# A nanobody against a DUF3253 domain

The nanobody in this study covered a surface where a helix of the target ran into a short loop and then a strand, placing small hydrophobic side chains among charged ones. The target was a DUF3253 domain-containing protein from Pseudomonadota.

Target sequence: MSDAKLSRVVEAIEAYFARHPDAADSAEGIASWWLAGAGIEARADEVRNALAILAERGTVVARRMPDGRLIYVRGPRRRDMH

Starting nanobody (VHH) sequence: EVQLVESGGGVVQPGGSLRLSCAASGFTLLYFEMSWVRQAPGKGPEWVSSIEPLFGDTYYADSVKGRFTISRDNSKNTLYLQMNSLRPEDTALYYCARENLARPGDFIKSSQGTLVTVSS

Co-folded model of the target and the binder:
């Protein structure tokens, strides 16, 4: 995945969480619903690369479901870190 | 750059205690699932314990439940493993590990480990 495409996917996920702070989905769901709605075609592995970057920034967090799947949610707001 | 540096290993008698530390840099420890993994001589790696991001729910292998406690200090960006009631079968090289969200099922693991030897 090119650096430009990676940046686009990162920004699209950030924008989606800004509008939908309670949203939660898998990498597959983000690719199929959030990004497709924004006109961005990305495979789930490309979405996971973007999510890893966002997680290192604290923008998203992965929650592990009982069946082992990862679900991504918005990371904590600044006040929640105190 | 992501780095994990563990310490606190040593030689103890059975029934003794040790506290392992894992200092993290290049990322915020609170935002990732963190784990302890050990490898005994001549054996494959064995998961020991994990702590979830943010809320901090903890999980343990059956072989260590009630004896080991995983914790973290977010102000020091450091993960801990408190090991009590140590047994000879706990003898191993201990590594800390962070989940790899780009490759689920893989881990970013410290390169050296810290050796724990339990013998009389």
């Amino acid at each position: 995945m090119s650096d430009a495409k990676l940046s686009r996917v990162v920004e699209a996920i950030e924008a989606y969480f800004a509008r939908h702070p309670d949203a939660a989905d898998s990498a597959e769901g983000i690719a199929s619903w959030w990004l497709a709605g924004a006109g961005i075609e990305a495979r789930a592995d490309e979405v996971r690369n973007a999510l890893a970057i966002l997680a290192e920034r604290g923008t998203v967090v992965a929650r592990r479901m009982p069946d082992g799947r990862l679900i991504y949610v918005r990371g904590p707001r600044r006040r929640d870190m105190h | 750059e992501v780095q994990l540096v563990e310490s606190g290993g040593g030689v103890v008698q059975p029934g003794g205690s040790l506290r392992l530390s894992c200092a993290a840099s290049g990322f915020t420890l609170l935002y990732f699932e963190m784990s302890w993994v050990r490898q005994a001589p001549g054996k494959g790696p064995e998961w020991v314990s994990s702590i979830e991001p943010l809320f901090g729910d903890t999980y343990y292998a059956d072989s260590v439940k009630g004896r080991f406690t995983i914790s973290r200090d977010n102000s020091k960006n450091t993960l801990y493993l408190q090991m009590n009631s140590l047994r000879p079968e706990d003898t191993a090289l201990y590594y800390c590990a962070r989940e790899n969200l780009a490759r689920p099922g893989d881990f970013i693991k410290s390169s050296q480990g810290t050796l724990v030897t339990v013998s009389s």

All structures and binding outcomes described here were computed, not measured. Residues are numbered sequentially along each chain, without an antibody numbering scheme. Each variant made one edit to the parent sequence, meaning the best design up to that point.

## The helix face and the adjoining strand and loops

Predicted affinity for the R98->L variant went down. In the parent sequence, binder R98 formed a salt bridge with E56 on the target helix. Leucine offered a hydrocarbon side chain with no charge to pair with the glutamate, and the variant could not be placed reliably on the target.

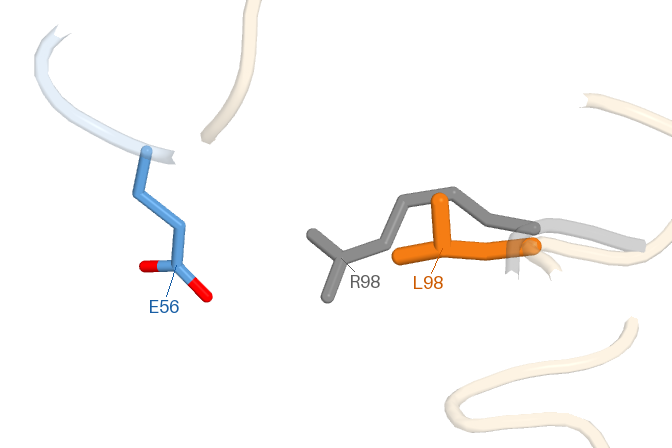
Binder edit R98->L is overlaid on the parent's pose near target E56, with the old side chain gray, the new one orange and the target residue blue. Here and below, any dashes link polar atoms that lie close in one sampled model; the text follows the consensus of the predictions, so the two can differ.

For the A102->D variant, binding was expected to be weaker than that of the parent sequence. Binder A102 had only grazed target R48, N49 and A52, and the variant had no dependable pose. Although an aspartate might in principle pair with R48, the cost of stripping water from a carboxylate so near the helix may have outweighed any attraction.

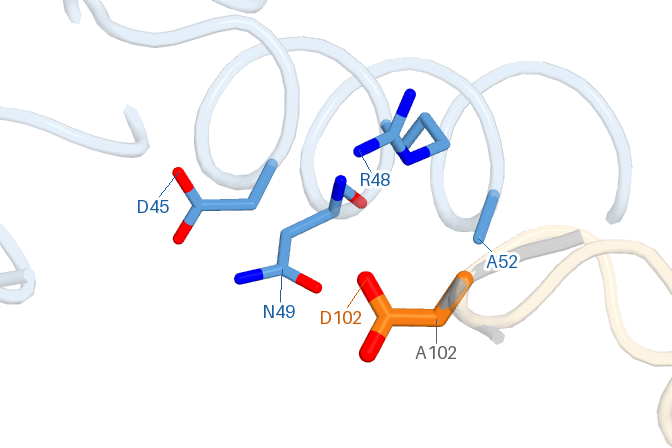
Binder edit A102->D is overlaid on the parent's pose beside target D45, R48, N49 and A52.

The computed binding outcome for R98->S, compared with the parent sequence, was a loss. Serine is polar, but it is neutral and much too short to stand in for the arginine that reached target E56. The variant's position on the target was uncertain.

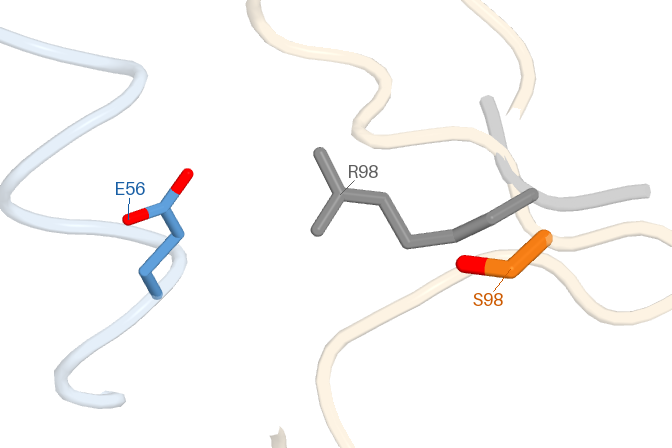
Binder edit R98->S is shown with target E56.

Predicted affinity also fell for the R98->V variant. A compact, branched hydrophobe replaced the partner of target E56, and no clear binding arrangement emerged. As with leucine and serine, the missing salt bridge was the simplest explanation.

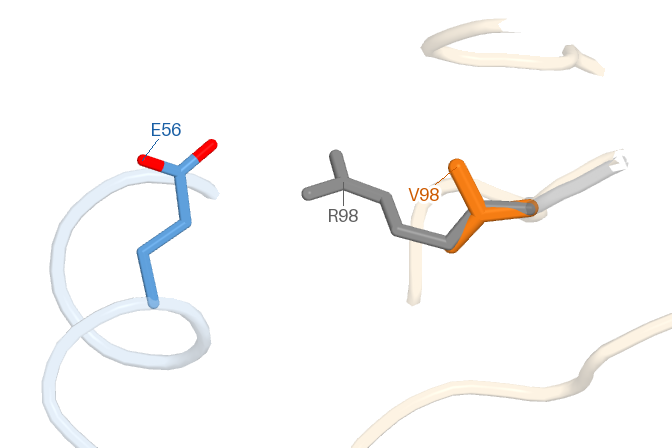
Binder edit R98->V is superimposed on the parent's pose next to target E56.

The P53->F variant was expected to bind more weakly than the parent sequence. Binder P53 had rested against V61 on the target strand, whereas the phenylalanine could not be assigned trustworthy contacts. The larger ring may have crowded the strand, or the binder loop may have needed the backbone restraint that proline provides.

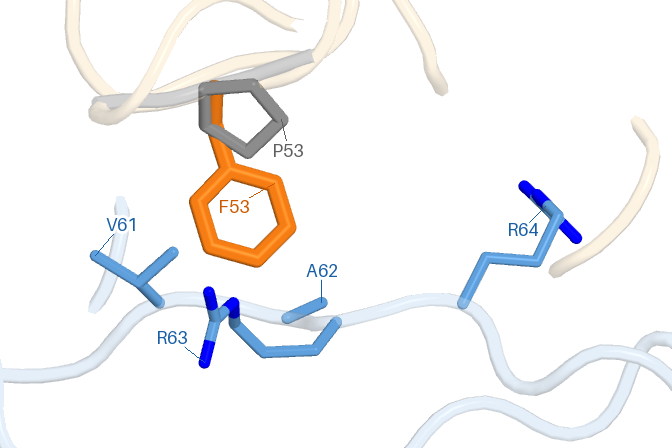
Binder edit P53->F is overlaid on the parent's pose beside target V61, A62, R63 and R64.

Against the parent sequence, R98->N came out as a loss in modelled binding. The salt bridge to target E56 was removed, and the complex was poorly defined. Asparagine can donate hydrogen bonds to a carboxylate, so the result suggested that a donor without arginine's length and charge was insufficient.

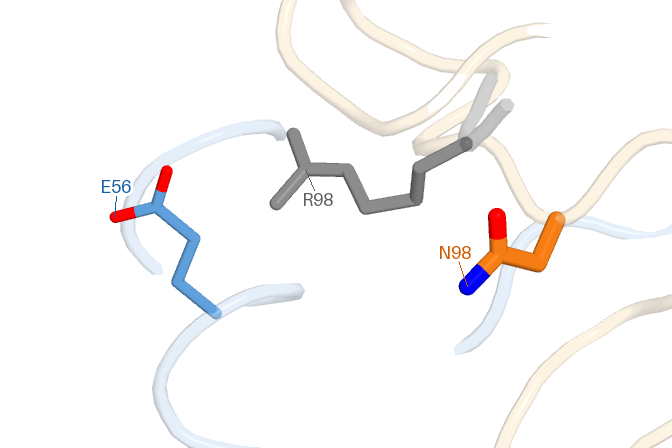
Binder edit R98->N is shown with target E56.

Predicted affinity for the F32->Y variant dropped. Binder F32 had lain against target A55 and E56, and adding a single hydroxyl left the nanobody without a reliable pose. A ring pressed against a helix may have had neither room nor a hydrogen-bond partner for that extra polar group.

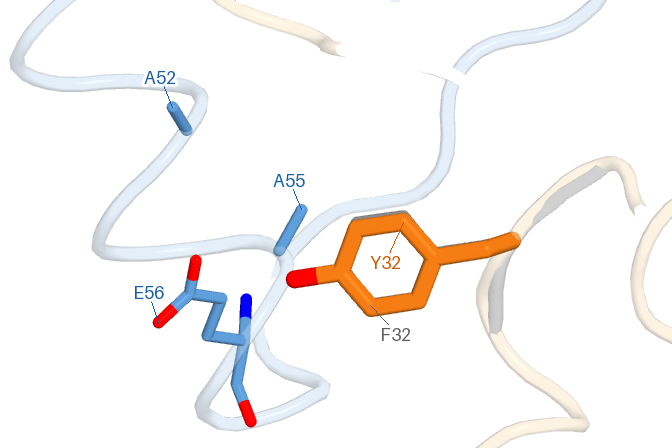
Binder edit F32->Y is superimposed on the parent's pose with target A52, A55 and E56.

For the R98->H variant, the expectation was weaker binding than for the parent sequence. Histidine is shorter than arginine and mostly uncharged at neutral pH, and no convincing pose replaced the one bridged to target E56. Taken together, the edits at this position pointed to a need for positive charge on a long side chain.

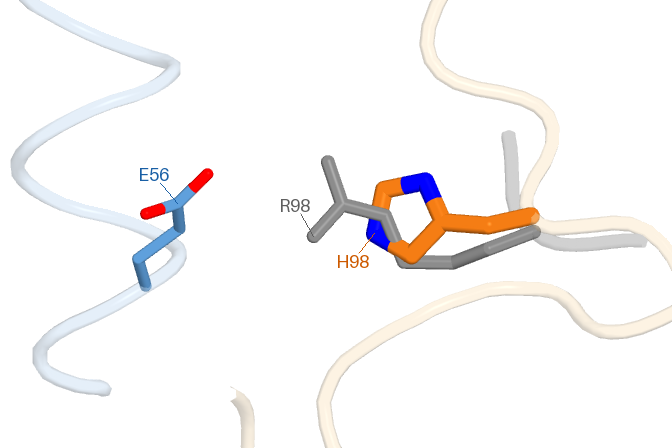
Binder edit R98->H is overlaid on the parent's pose near target E56.

The predicted result of Y31->D was a loss of binding strength relative to the parent sequence. Binder Y31 had spread over target G58, P76 and M81, but the variant's contacts could not be established. A short, charged aspartate was probably a poor match for this largely nonpolar surface. The starting design therefore remained the parent sequence.

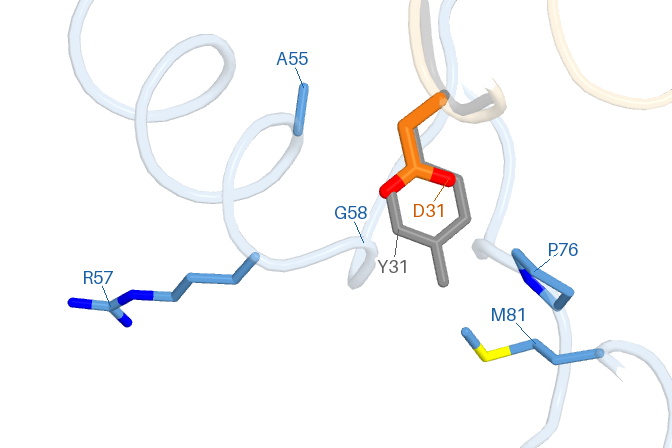
Binder edit Y31->D is overlaid on the parent's pose among target A55, R57, G58, P76 and M81.

## The nonpolar patch on the helix and the edges of the site

Predicted affinity for the L101->V variant went up. Binder L101 had touched target A52 on the helix and A62 on the strand, whereas V101 nestled against L51, A52 and A55, all on the helix. The shorter, branched side chain seemed to fit this small hydrophobic patch more closely. The edit was carried into the parent sequence.

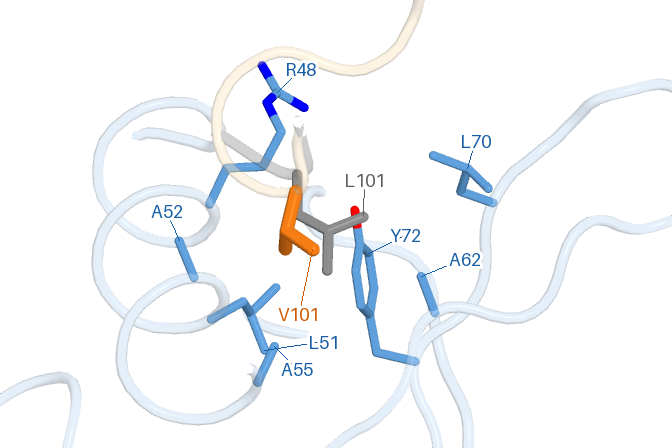
Binder edit L101->V is shown with target R48, L51, A52, A55, A62, L70 and Y72.

For the L30->R variant, binding was expected to be far weaker than that of the new parent sequence. Binder L30 had made no persistent contact with the target, and the variant had no dependable pose, so the contacts did not explain the result. One possibility was a disturbance of the loop carrying binder Y31 and F32.

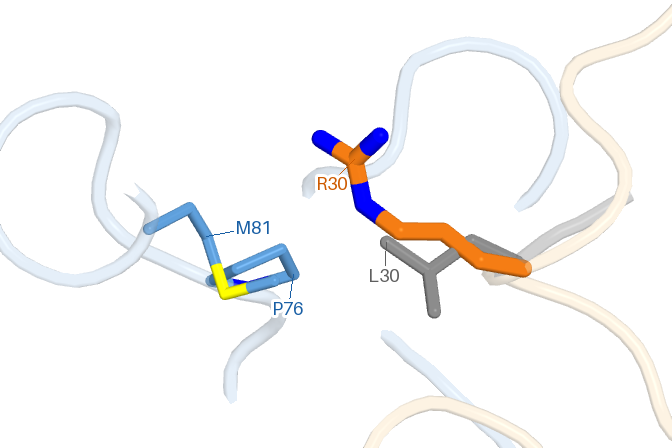
Binder edit L30->R is superimposed on the parent's pose near target P76 and M81.

The computed binding outcome for V101->W, set against the parent sequence, was a large loss. Valine had fitted against target L51, A52 and A55, but with tryptophan the nanobody could not be positioned with any certainty. A site that preferred valine to leucine probably lacked space for an indole ring.

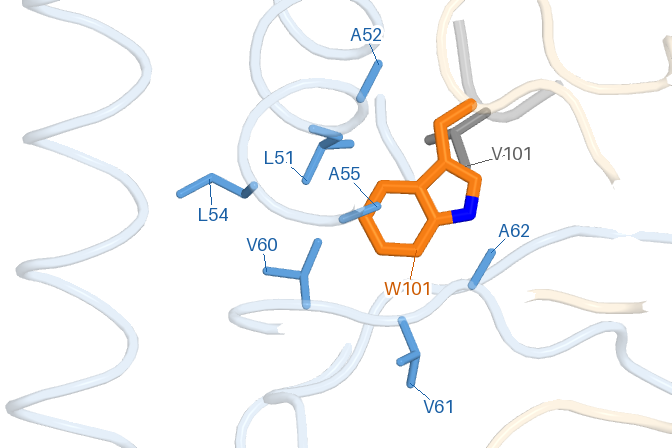
Binder edit V101->W is overlaid on the parent's pose with target L51, A52, L54, A55, V60, V61 and A62.

Predicted affinity for the V101->D variant fell sharply. No well-defined contacts replaced those of valine with target L51, A52 and A55. Since aspartate is close to valine in size, the likely problem was charge against a nonpolar patch. The position appeared to need a side chain that was both compact and hydrophobic.

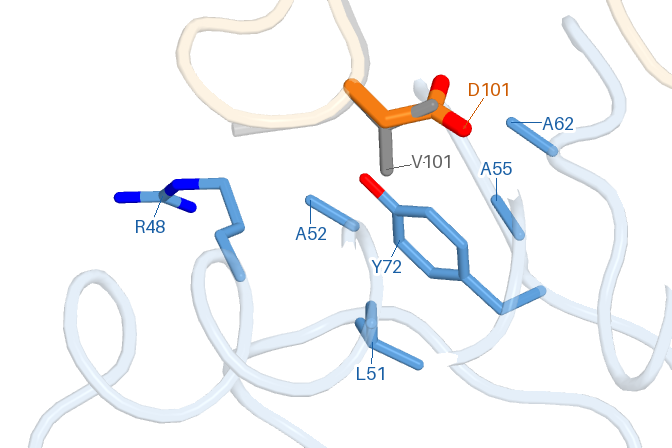
Binder edit V101->D is overlaid on the parent's pose with target R48, L51, A52, A55, A62 and Y72.

The P104->Y variant was expected to bind much more weakly than the parent sequence. Binder P104 had sat against target R48 and L70, spanning helix and strand, and the variant's placement was unreliable. As at binder position 53, exchanging proline for an aromatic residue both added bulk and freed the backbone, and either could have been responsible.

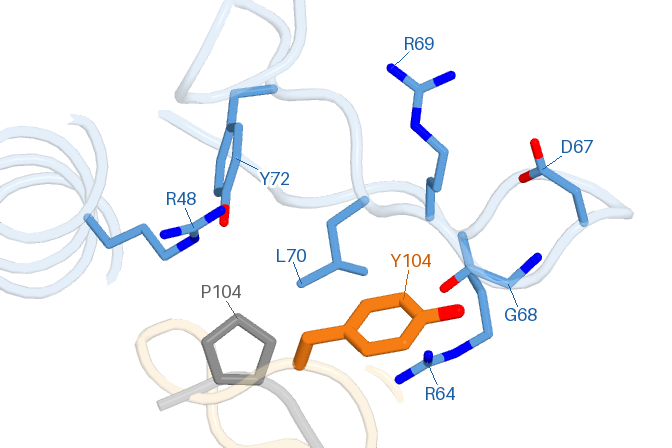
Binder edit P104->Y is shown with target R48, R64, D67, G68, R69, L70 and Y72.

In modelled binding, Y31->I was a wash compared with the parent sequence. Binder Y31 at this stage contacted target G58 and P76, while isoleucine kept P76 and exchanged G58 for V61. Alongside the aspartate result, this suggested that nonpolar surface mattered more here than an aromatic ring. The parent sequence kept its tyrosine.

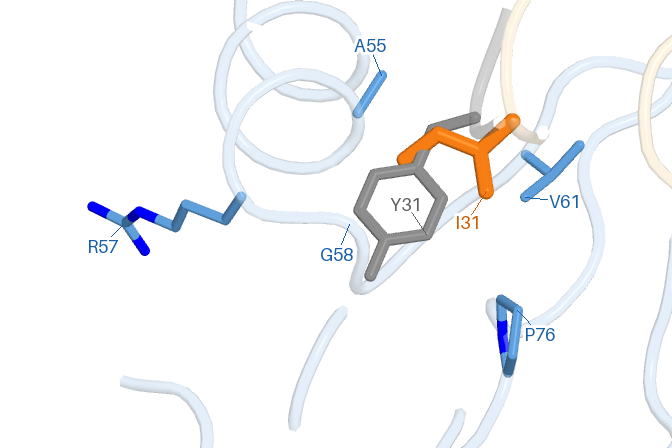
Binder edit Y31->I is shown with target A55, R57, G58, V61 and P76.

## The target strand from V61 to R64

Predicted affinity for the E99->R variant went down steeply. Binder E99 had formed a salt bridge with target R64 in the starting design, although in the current parent sequence it only brushed target A62. The variant gave no credible pose. Losing so light a contact hardly accounted for the result, but a long, positive side chain may have been repelled by the nearby R64.

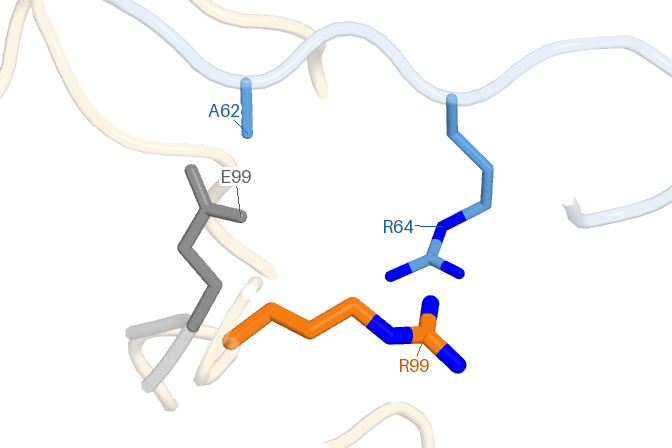
Binder edit E99->R is superimposed on the parent's pose beside target A62 and R64.

For the L54->V variant, binding was expected to be far stronger than that of the parent sequence. At binder position 54, valine touched the same target residues as leucine, V61 and P76. The new contacts lay elsewhere: binder Y31 leaned against target R57, and binder E52 formed a salt bridge with target R63. Shortening the side chain may have let the neighbouring loops settle closer while preserving the hydrophobic contact. This variant became the parent sequence.

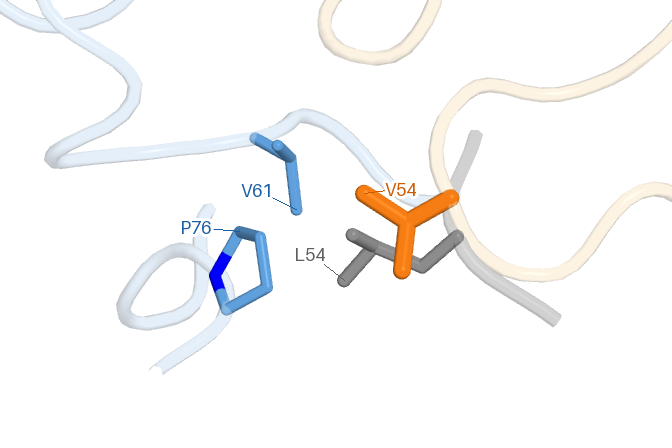
Binder edit L54->V is shown with target V61 and P76.

The predicted binding outcome for F107->W, relative to that parent sequence, was a gain. Binder F107 had no consistent contact with the target, and tryptophan made only a glancing one with R64. However, binder E99 regained its salt bridge with target R64 and also came to lie against target L70. The larger ring may have acted indirectly, by steadying the charged pair. The edit was kept.

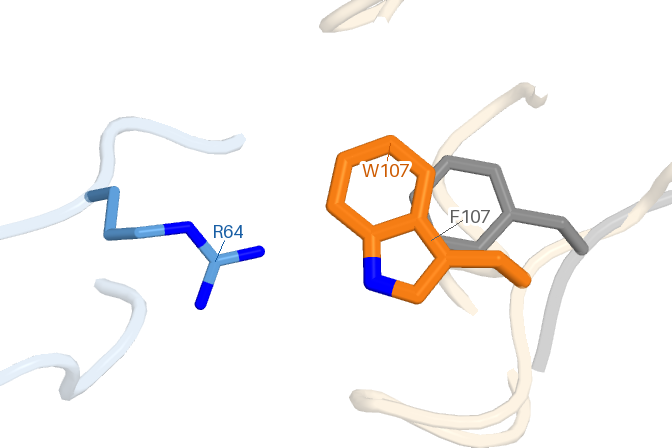
Binder edit F107->W is shown with target R64.

## The interface as a whole

The best design overall combined L101->V, L54->V and F107->W. Its predicted binding was far better than that of the starting nanobody, and its interface was modelled with confidence.

Final nanobody sequence: EVQLVESGGGVVQPGGSLRLSCAASGFTLLYFEMSWVRQAPGKGPEWVSSIEPVFGDTYYADSVKGRFTISRDNSKNTLYLQMNSLRPEDTALYYCARENVARPGDWIKSSQGTLVTVSS

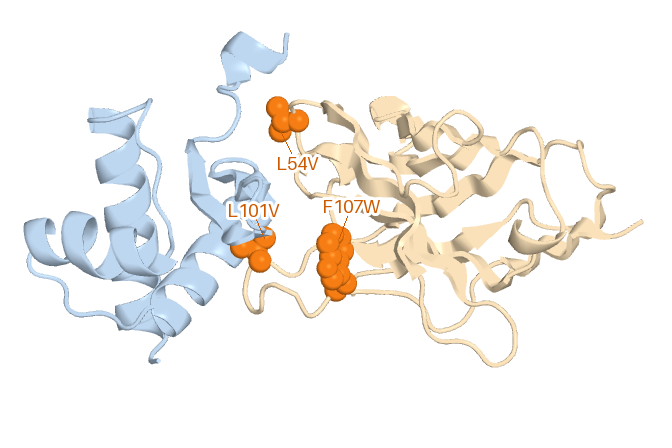
The whole final complex is shown with the target pale blue, the binder pale orange and the side chains that differ from the start as orange spheres.

The predictions favored a binder that met the target's charges on both helix and strand. On the helix, target E56 called for the long, positive side chain of binder R98, and every replacement tried there fared worse. On the strand, acidic partners suited the arginines, with binder E33 and E99 pairing with target R64 and binder E52 with target R63. Of those glutamates, only E99 was tested by an edit.

For packing, the predictions favored compact hydrophobes. Valine was preferred to leucine both at binder position 101, against target L51 and A52, and at position 54, against target P76. Binder F32 on the helix, P53 against target V61 and P104 against target R48 and L70 were each better than the one alternative tried, while binder F55 lay against target R63 and went untested. Binder position 31 accepted either tyrosine or isoleucine, and tryptophan was preferred to phenylalanine at position 107, on the fringe of the contact.

The changes to avoid in the binder, by the same predictions, were aromatic bulk at positions 53, 101 and 104, an added hydroxyl at 32, aspartate at 31, 101 or 102, arginine at 30 or 99, and removal of the arginine at 98.